# Tuning a minibinder against a DcrB-related protein

The binder covered a face of the DcrB-related protein from Enterobacteriaceae formed by β-strands, a neighbouring helix and adjoining loops. This surface mixed hydrophobic side chains with glutamines, threonines and arginines.

Target sequence: MNAIYRMNEGHLVLTGEDWLDCTMQVVRNTRTHTSLVITRAFIPEGRTFDDELAFQWAQVSAQIDNFKQTPPVVLTLPLLPDCPARETAATYLREPHFCCQRQLAVLLPERRLLMLTCTVLNAFSEEDERFWQQVKNTLDRD

Starting 82-residue binder: MSLMEQFRELFRKGEAVKFVKLLAEAIKKEELTEEDVEEIELYLPIVLSEIAINADDEDEDFEFFISKALELLALLEAYKKN

Predicted structure:
């Protein structure tokens, strides 16, 4: 079966079923410089959602000095109520700046992992908090 | 210092631009194993975030490094399919 593949610029048809979508997205607010990075992964057979997240986060935290991360929080996304989701917050020092992150992990069908990473310098402003909440409120599969 | 030790050091120090440059060269020279690719992929969200938050809107390096990282992500995903 052929699938319509959608891009920012439009769409095209992919024929067959052997195509792997390797995209990720990086967007940046040009006024605030707040970034959002969207990445994808597959959870290996035999590994749980939480085990994979713990593995990935441990790998990252082991490499950054003074990396501090909150325990993951379970949440329900309003438009994706059937998809398990976890959020963590992290801070780390990159002199002369402090980097602050929020990361949302969403388990999609077929063992697919969707990761959203929002990063700001120094602290999340009220505007940054509203943005992050809007991301969680509007994330949808459509 | 091994190649992966270089990647880890650059990541630890927050040298995001140098990280992407090293990755581009390593891909060009076909020096990465599947295991290397899996580890590098874990660092990319932070590396790219750091490039994005530190770039000027008119920064030619921003577009270059984001473009290179996207090319590298496609290669990394292809390794995982094999």
């Amino acid at each position: 079966m052929n699938a319509i593949y959608r891009m920012n610029e439009g769409h095209l048809v992919l024929t067959g079923e052997d195509w792997l979508d390797c995209t990720m997205q990086v967007v940046r607010n040009t006024r605030t410089h707040t970034s959002l990075v969207i990445t994808r992964a597959f959870i290996p057979e035999g590994r749980t959602f939480d085990d994979e997240l713990a593995f990935q986060w441990a790998q990252v935290s082991a490499q950054i000095d003074n990396f501090k991360q909150t325990p993951p929080v379970v949440l329900t996304l309003p438009l994706l109520p059937d998809c398990p989701a976890r959020e963590t917050a992290a801070t780390y020092l990159r002199e002369p700046h402090f980097c602050c992150q929020r990361q949302l992990a969403v388990l999609l069908p077929e063992r697919r992992l969707l990761m959203l990473t929002c990063t700001v310098l120094n602290a999340f402003s009220e505007e940054d908090e509203r943005f992050w909440q809007q991301v969680k409120n509007t994330l949808d599969r459509d | 210092m091994s190649l992966m030790e270089q990647f880890r050091e650059l990541f630890r120090k927050g040298e995001a631009v140098k990280f992407v440059k090293l990755l581009a060269e390593a891909i060009k020279k076909e020096e990465l194993t599947e295991e290397d690719v899996e580890e590098i992929e874990l660092y990319l969200p932070i590396v790219l975030s750091e490039i994005a938050i530190n770039a000027d809107d008119e920064d030619e390096d921003f577009e270059f490094f984001i473009s290179k990282a996207l090319e590298l992500l496609a290669l990394l995903e292809a390794y995982k399919k094999n």

All structures and effects described here were predicted by computation, and none was checked by experiment. Each candidate was built on, and compared with, the best design up to that point, called the parent sequence.

## 1. A78D

A78D was predicted to leave binding unchanged and was not kept. Binder Ala78, in helix 4, only grazed target Cys22, and the aspartate found no steady partner.

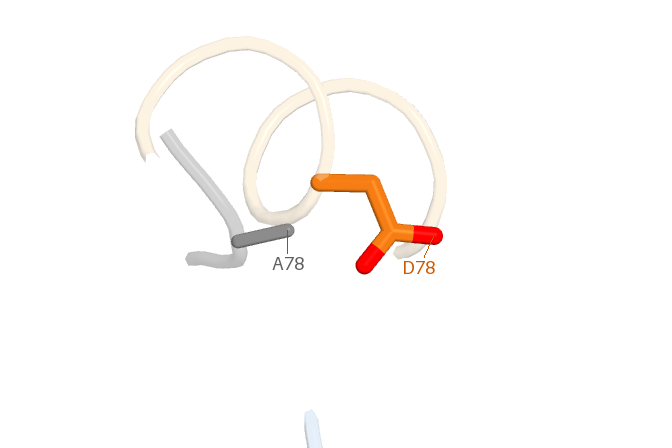
Close-up of A78D, with the old side chain gray and the new one orange; target residues, blue in close-ups, were too distant to be drawn. Throughout, dashed lines are the polar contacts of just the one model drawn; the description keeps to bonds found in a majority of the models.

## 2. I46M+F62W

With I46M+F62W, the modelled interaction stayed about as strong, so the parent sequence stood. In binder helix 3, Met46 extended the isoleucine's contact with target Ile64 to Val60 and Tyr92. In helix 4, Trp62 lay against target Arg28, as the phenylalanine had. Binder Ser49 lost its hydrogen bond to target Thr119, which may have offset the added packing.

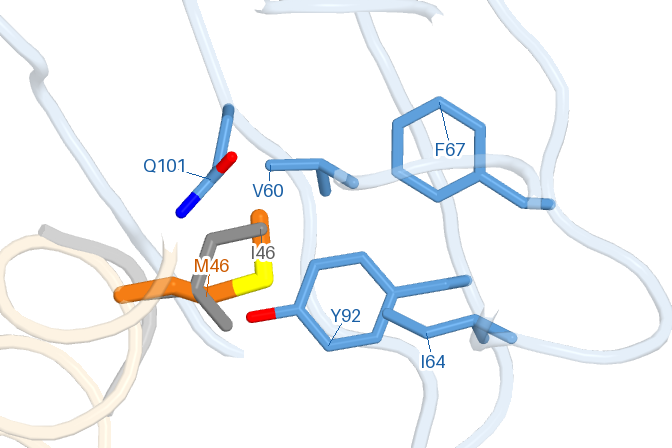
I46M with target Val60, Ile64, Phe67, Tyr92 and Gln101.

## 3. F11L+L73Y

F11L+L73Y was predicted to boost binding, and both replacements were carried forward. In binder helix 1, Leu11 kept the contacts with target Gln63, Ile64 and Arg94 but gave up Val60, which binder Tyr43 and Ile46 now covered. Ile46 also reached target Tyr92.

In helix 4, binder Leu73 had rested on target Met24. Tyr73 added target Cys22 and Thr23 and hydrogen-bonded to the backbone of Arg40. A broad ring with a polar tip plausibly suited this partly polar patch, although neither replacement was tried alone.

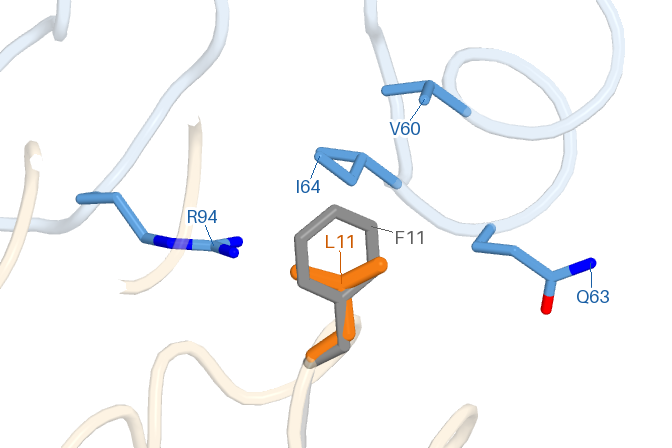
F11L with target Val60, Gln63, Ile64 and Arg94.

## 4. L70K+A74P

L70K+A74P was expected to have little effect on affinity and was set aside. Within binder helix 4, Lys70 largely lost the leucine's contact with target Met24, while Pro74 settled against target Cys22, which the alanine had only brushed.

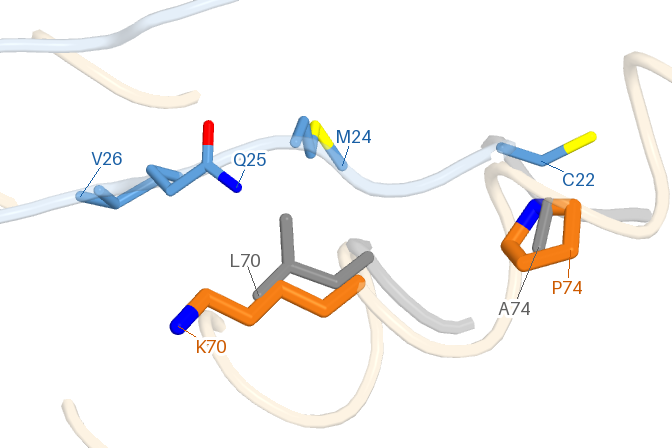
L70K+A74P with target Cys22, Met24, Gln25 and Val26.

## 5. E77K

Predicted binding held level with E77K, and the parent sequence was retained. In binder helix 4, lysine leaned on target Cys22 just as glutamate had, so reversing the charge brought no new partner. Elsewhere, binder Leu48 lost contact with target Val37.

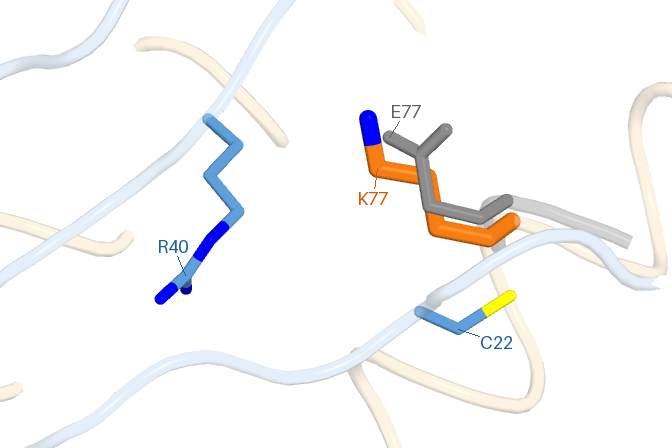
E77K beside target Cys22 and Arg40.

## 6. I53V+A55M

I53V+A55M made the modelled interaction neither stronger nor weaker and was not adopted. In binder helix 3, the smaller Val53 still reached target Thr119 and Leu121. Binder loop residue 55 bonded to target Arg28 through its backbone, which methionine preserved. Binder Ile46 lost contact with target Tyr92, as did binder Lys81 with target Leu20.

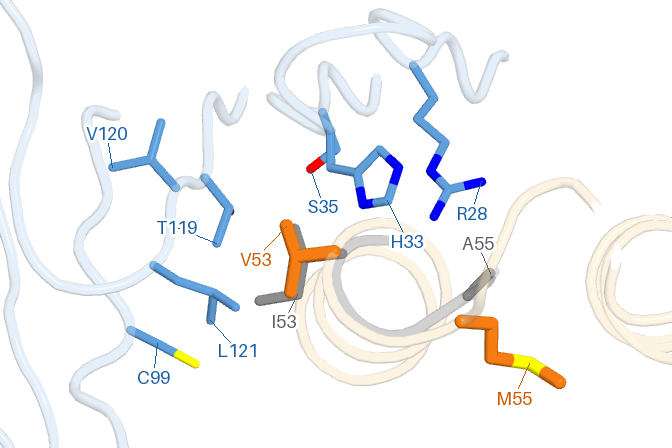
I53V+A55M with target residues including Arg28, Thr119 and Leu121.

## 7. A55M+A78I

No real change in affinity was expected from A55M+A78I, and the candidate was dropped. Binder Met55 again kept the backbone hydrogen bond to target Arg28, while Ile78 made no lasting contact. The added hydrophobic bulk apparently found nothing to cover. Binder Ile46 again parted from target Tyr92.

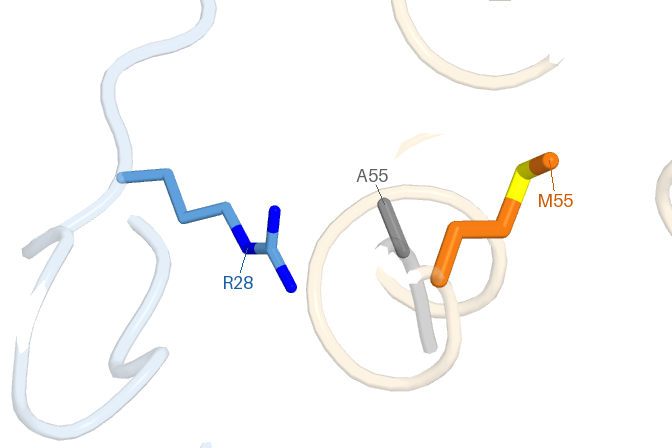
A55M beside target Arg28.

## 8. L48A+E77K

The modelled interaction got stronger with L48A+E77K, which became the parent sequence. In binder helix 3, Leu48 had covered target Met24, Val26 and Val37, whereas alanine only skimmed Met24 and Val26. Binder Lys77 stayed on target Cys22 and now hydrogen-bonded to the Arg40 backbone. Binder Pro45 gained target Met24, while Ile46 lost target Val60 and Ser49 lost target Thr119.

Since E77K alone had been neutral, the gain seemed to require L48A, by itself or in combination. A smaller side chain may have let the binder sit differently on the strands.

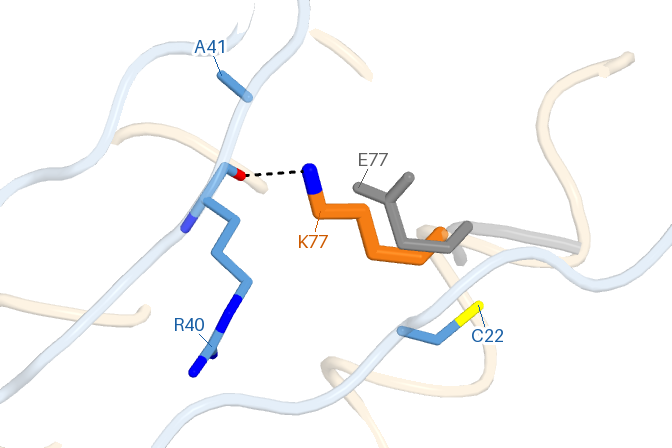
E77K with target Cys22, Arg40 and Ala41.

## 9. L11H+L70W

L11H+L70W was predicted to diminish binding sharply and was rejected. Binder Leu11 had contacted target Gln63, Ile64 and Arg94, and Leu70 had rested on target Met24. The new complex could not be modelled reliably, leaving its contacts unknown. A polar histidine beside Ile64 or a bulky tryptophan beside Met24 could have been responsible, but the two were not separated.

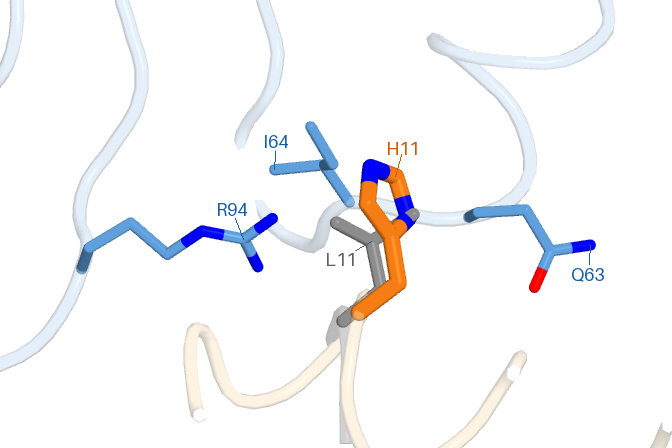
L11H with target Gln63, Ile64 and Arg94.

## 10. L42F+S49L

L42F+S49L left the expected affinity about where it was, and neither replacement was kept. In binder helix 3, Phe42 added target Phe55 to the existing contacts with Gln56 and Gln59. Leu49 packed against target Val37 and Thr119, which the serine had scarcely reached. Binder Tyr43 gained a hydrogen bond to target Gln63 and ceded target Val60 to Ile46. The contacts did not explain why fuller packing brought no benefit.

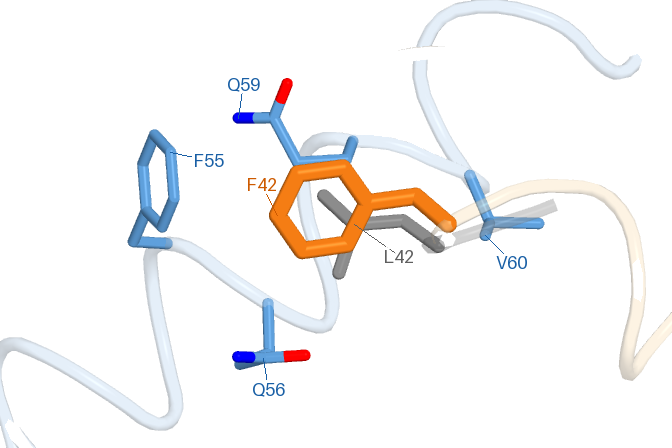
L42F with target Phe55, Gln56, Gln59 and Val60.

## 11. R8D+A52I

R8D+A52I was expected to reduce affinity and was discarded. In binder helix 1, Asp8 touched target Gln63 as the arginine had. In helix 3, Ile52 kept the backbone hydrogen bond to target Arg28 and added packing against Val26, Arg28 and Ser35. The charge reversal or crowding by isoleucine might have been costly, but the contacts revealed no clear cause.

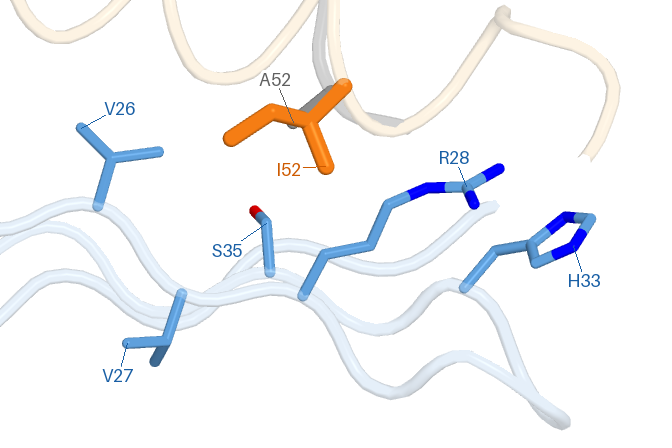
A52I with target Val26, Val27, Arg28, His33 and Ser35.

## 12. V17I+I53V

V17I+I53V was expected to enhance affinity, and both replacements entered the parent sequence. Binder residue 17, in helix 2, had no stable target contact before or after. Binder Val53 stayed on target Thr119 and Leu121 and exchanged Cys99 for Val120. Binder Ile46 moved from target Tyr92 to Val60, and Ala74 gained target Cys22.

I53V had been neutral alongside A55M in an earlier parent sequence. Ile17 may therefore have helped by adjusting the binder's own packing, or the valine's effect may have depended on its surroundings.

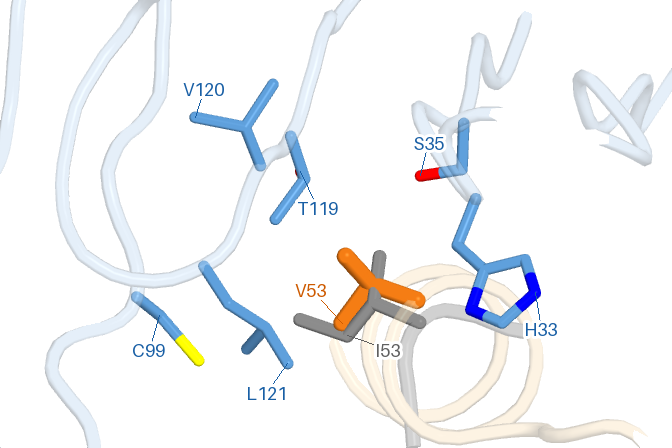
I53V with target residues including Cys99, Thr119, Val120 and Leu121.

## 13. A74P+K81N

With A74P+K81N the modelled interaction got weaker, so the parent sequence stood. Binder Pro74 touched target Cys22 as the alanine had, while the shorter Asn81, in the binder's tail, nearly lost target Leu20. Gaining a salt bridge from binder Asp57 to target Arg28, and contact between binder Leu70 and target Val26, did not compensate.

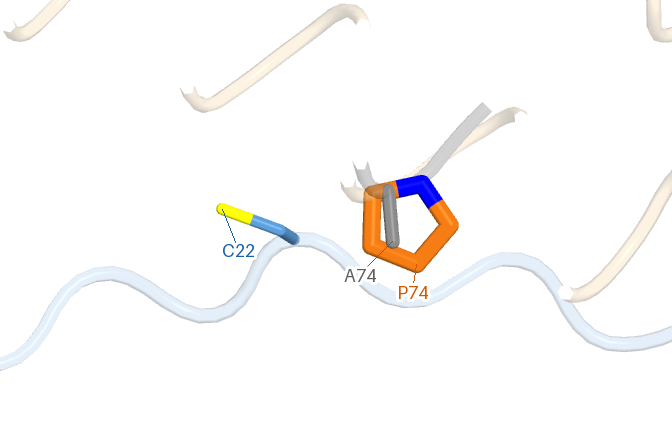
A74P beside target Cys22.

## 14. L70K

On its own, L70K was predicted to boost binding, and it was carried forward. Binder Leu70 had contacted target Met24, whereas lysine spanned both Met24 and Val26. Its long hydrocarbon stem could plausibly cover these hydrophobic residues while leaving the charge in water. It had not packed this way in candidate 4, which had a different parent sequence and also carried Pro74.

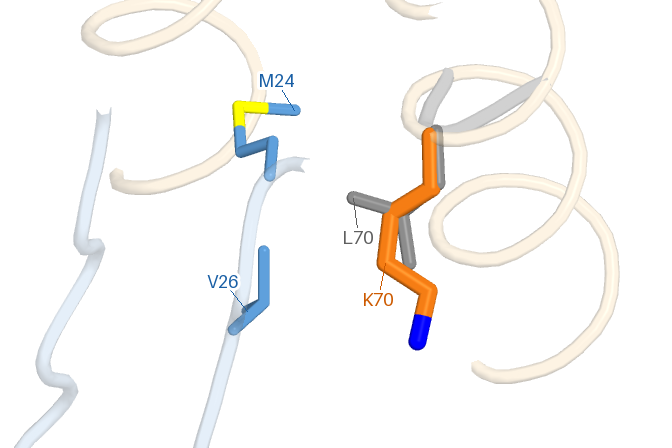
L70K with target Met24 and Val26.

## 15. A55M+E58N

A55M+E58N made no appreciable difference to predicted binding and was not retained. In the binder loop, Met55 preserved the backbone hydrogen bond to target Arg28, and residue 58 had no steady target partner as either glutamate or asparagine.

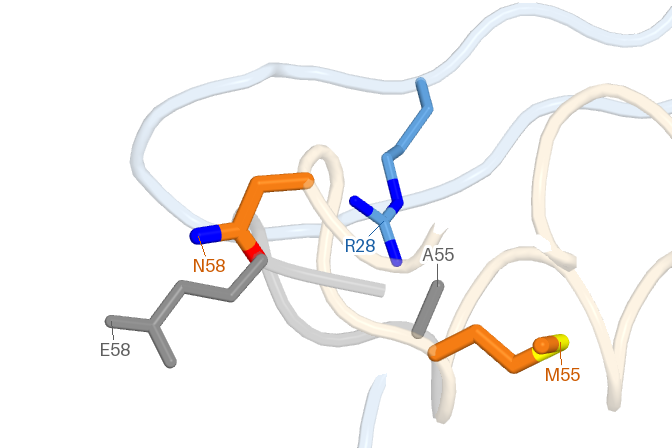
A55M+E58N with target Arg28.

## 16. A74P

A74P alone was expected to reduce affinity and was rejected. Binder residue 74 remained on target Cys22, and Tyr73 regained contact there, but Lys70 lost target Met24. Proline lacks the amide hydrogen needed for helical hydrogen bonding, so it may have distorted helix 4. In candidate 4, the accompanying L70K or the different parent sequence may have masked this cost.

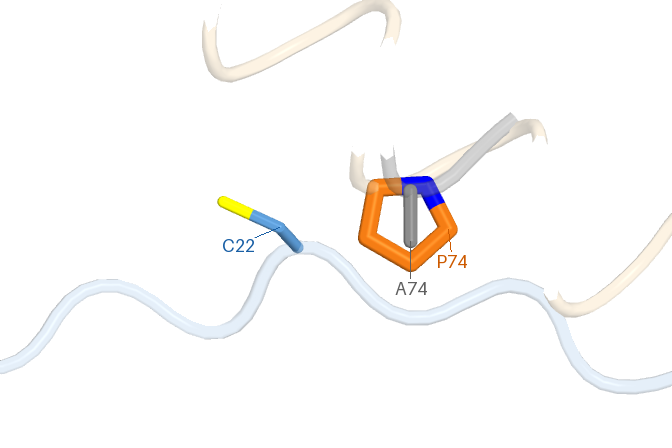
A74P and target Cys22.

## 17. F19Y+A74P

F19Y+A74P was predicted to diminish binding, and the parent sequence was kept. Binder residue 19, in helix 2, made no steady target contact in either form. Pro74 stayed against target Cys22, and binder Lys70 again lost target Met24. The resemblance to A74P alone suggested that the proline was the main cause.

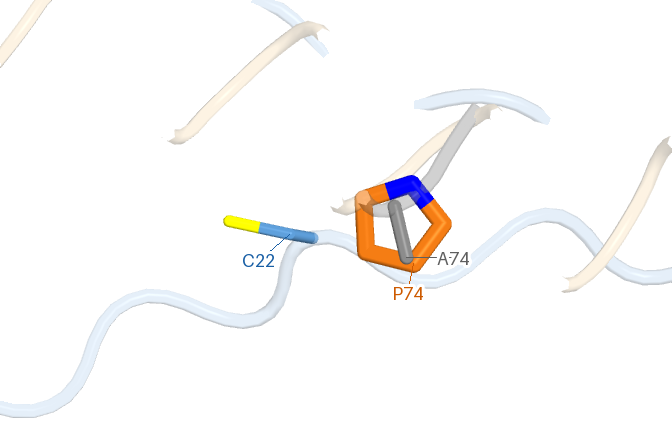
A74P next to target Cys22.

## The resulting design

Candidate 14 was the best overall, carrying F11L+V17I+L48A+I53V+L70K+L73Y+E77K. Its modelled interaction was far stronger than that of the starting binder, and its interface was predicted with confidence.

Final sequence: MSLMEQFRELLRKGEAIKFVKLLAEAIKKEELTEEDVEEIELYLPIVASEIAVNADDEDEDFEFFISKAKELYALLKAYKKN

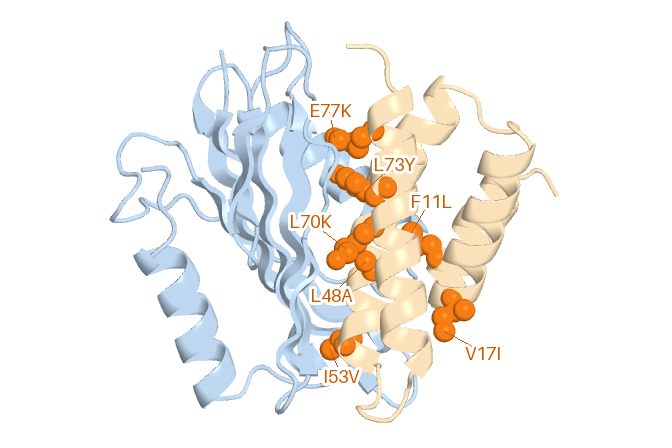
The whole final complex, with the target pale blue, the binder pale orange and the side chains that differ from the start as orange spheres.

## What the predictions favored

Along the target helix and adjacent Ile64, the predictions favored hydrophobic or aromatic binder residues: Leu11, Leu42, Tyr43 and Ile46. Over the strands and Met24, they favored compact ones, namely binder Pro45, Ala48, Ser49, Ala52 and Val53. Binder helix 4 did best with long side chains ending in polar groups: Lys70 across target Met24 and Val26, Tyr73 on target Thr23, Met24 and Thr39, and Lys77 reaching the target Arg40 backbone. Most retained replacements came in pairs, leaving their individual contributions uncertain.

Acidic binder residues, never varied here, met the target's arginines. Glu50 paired with target Arg94 and Asp57 with target Arg28, and the binder backbone hydrogen-bonded to both arginines.

Extra bulk at binder positions 42, 46, 49, 55, 62 and 78 brought no predicted gain in the combinations tried. The predictions favored avoiding proline at position 74, the pair R8D+A52I and, above all, L11H+L70W.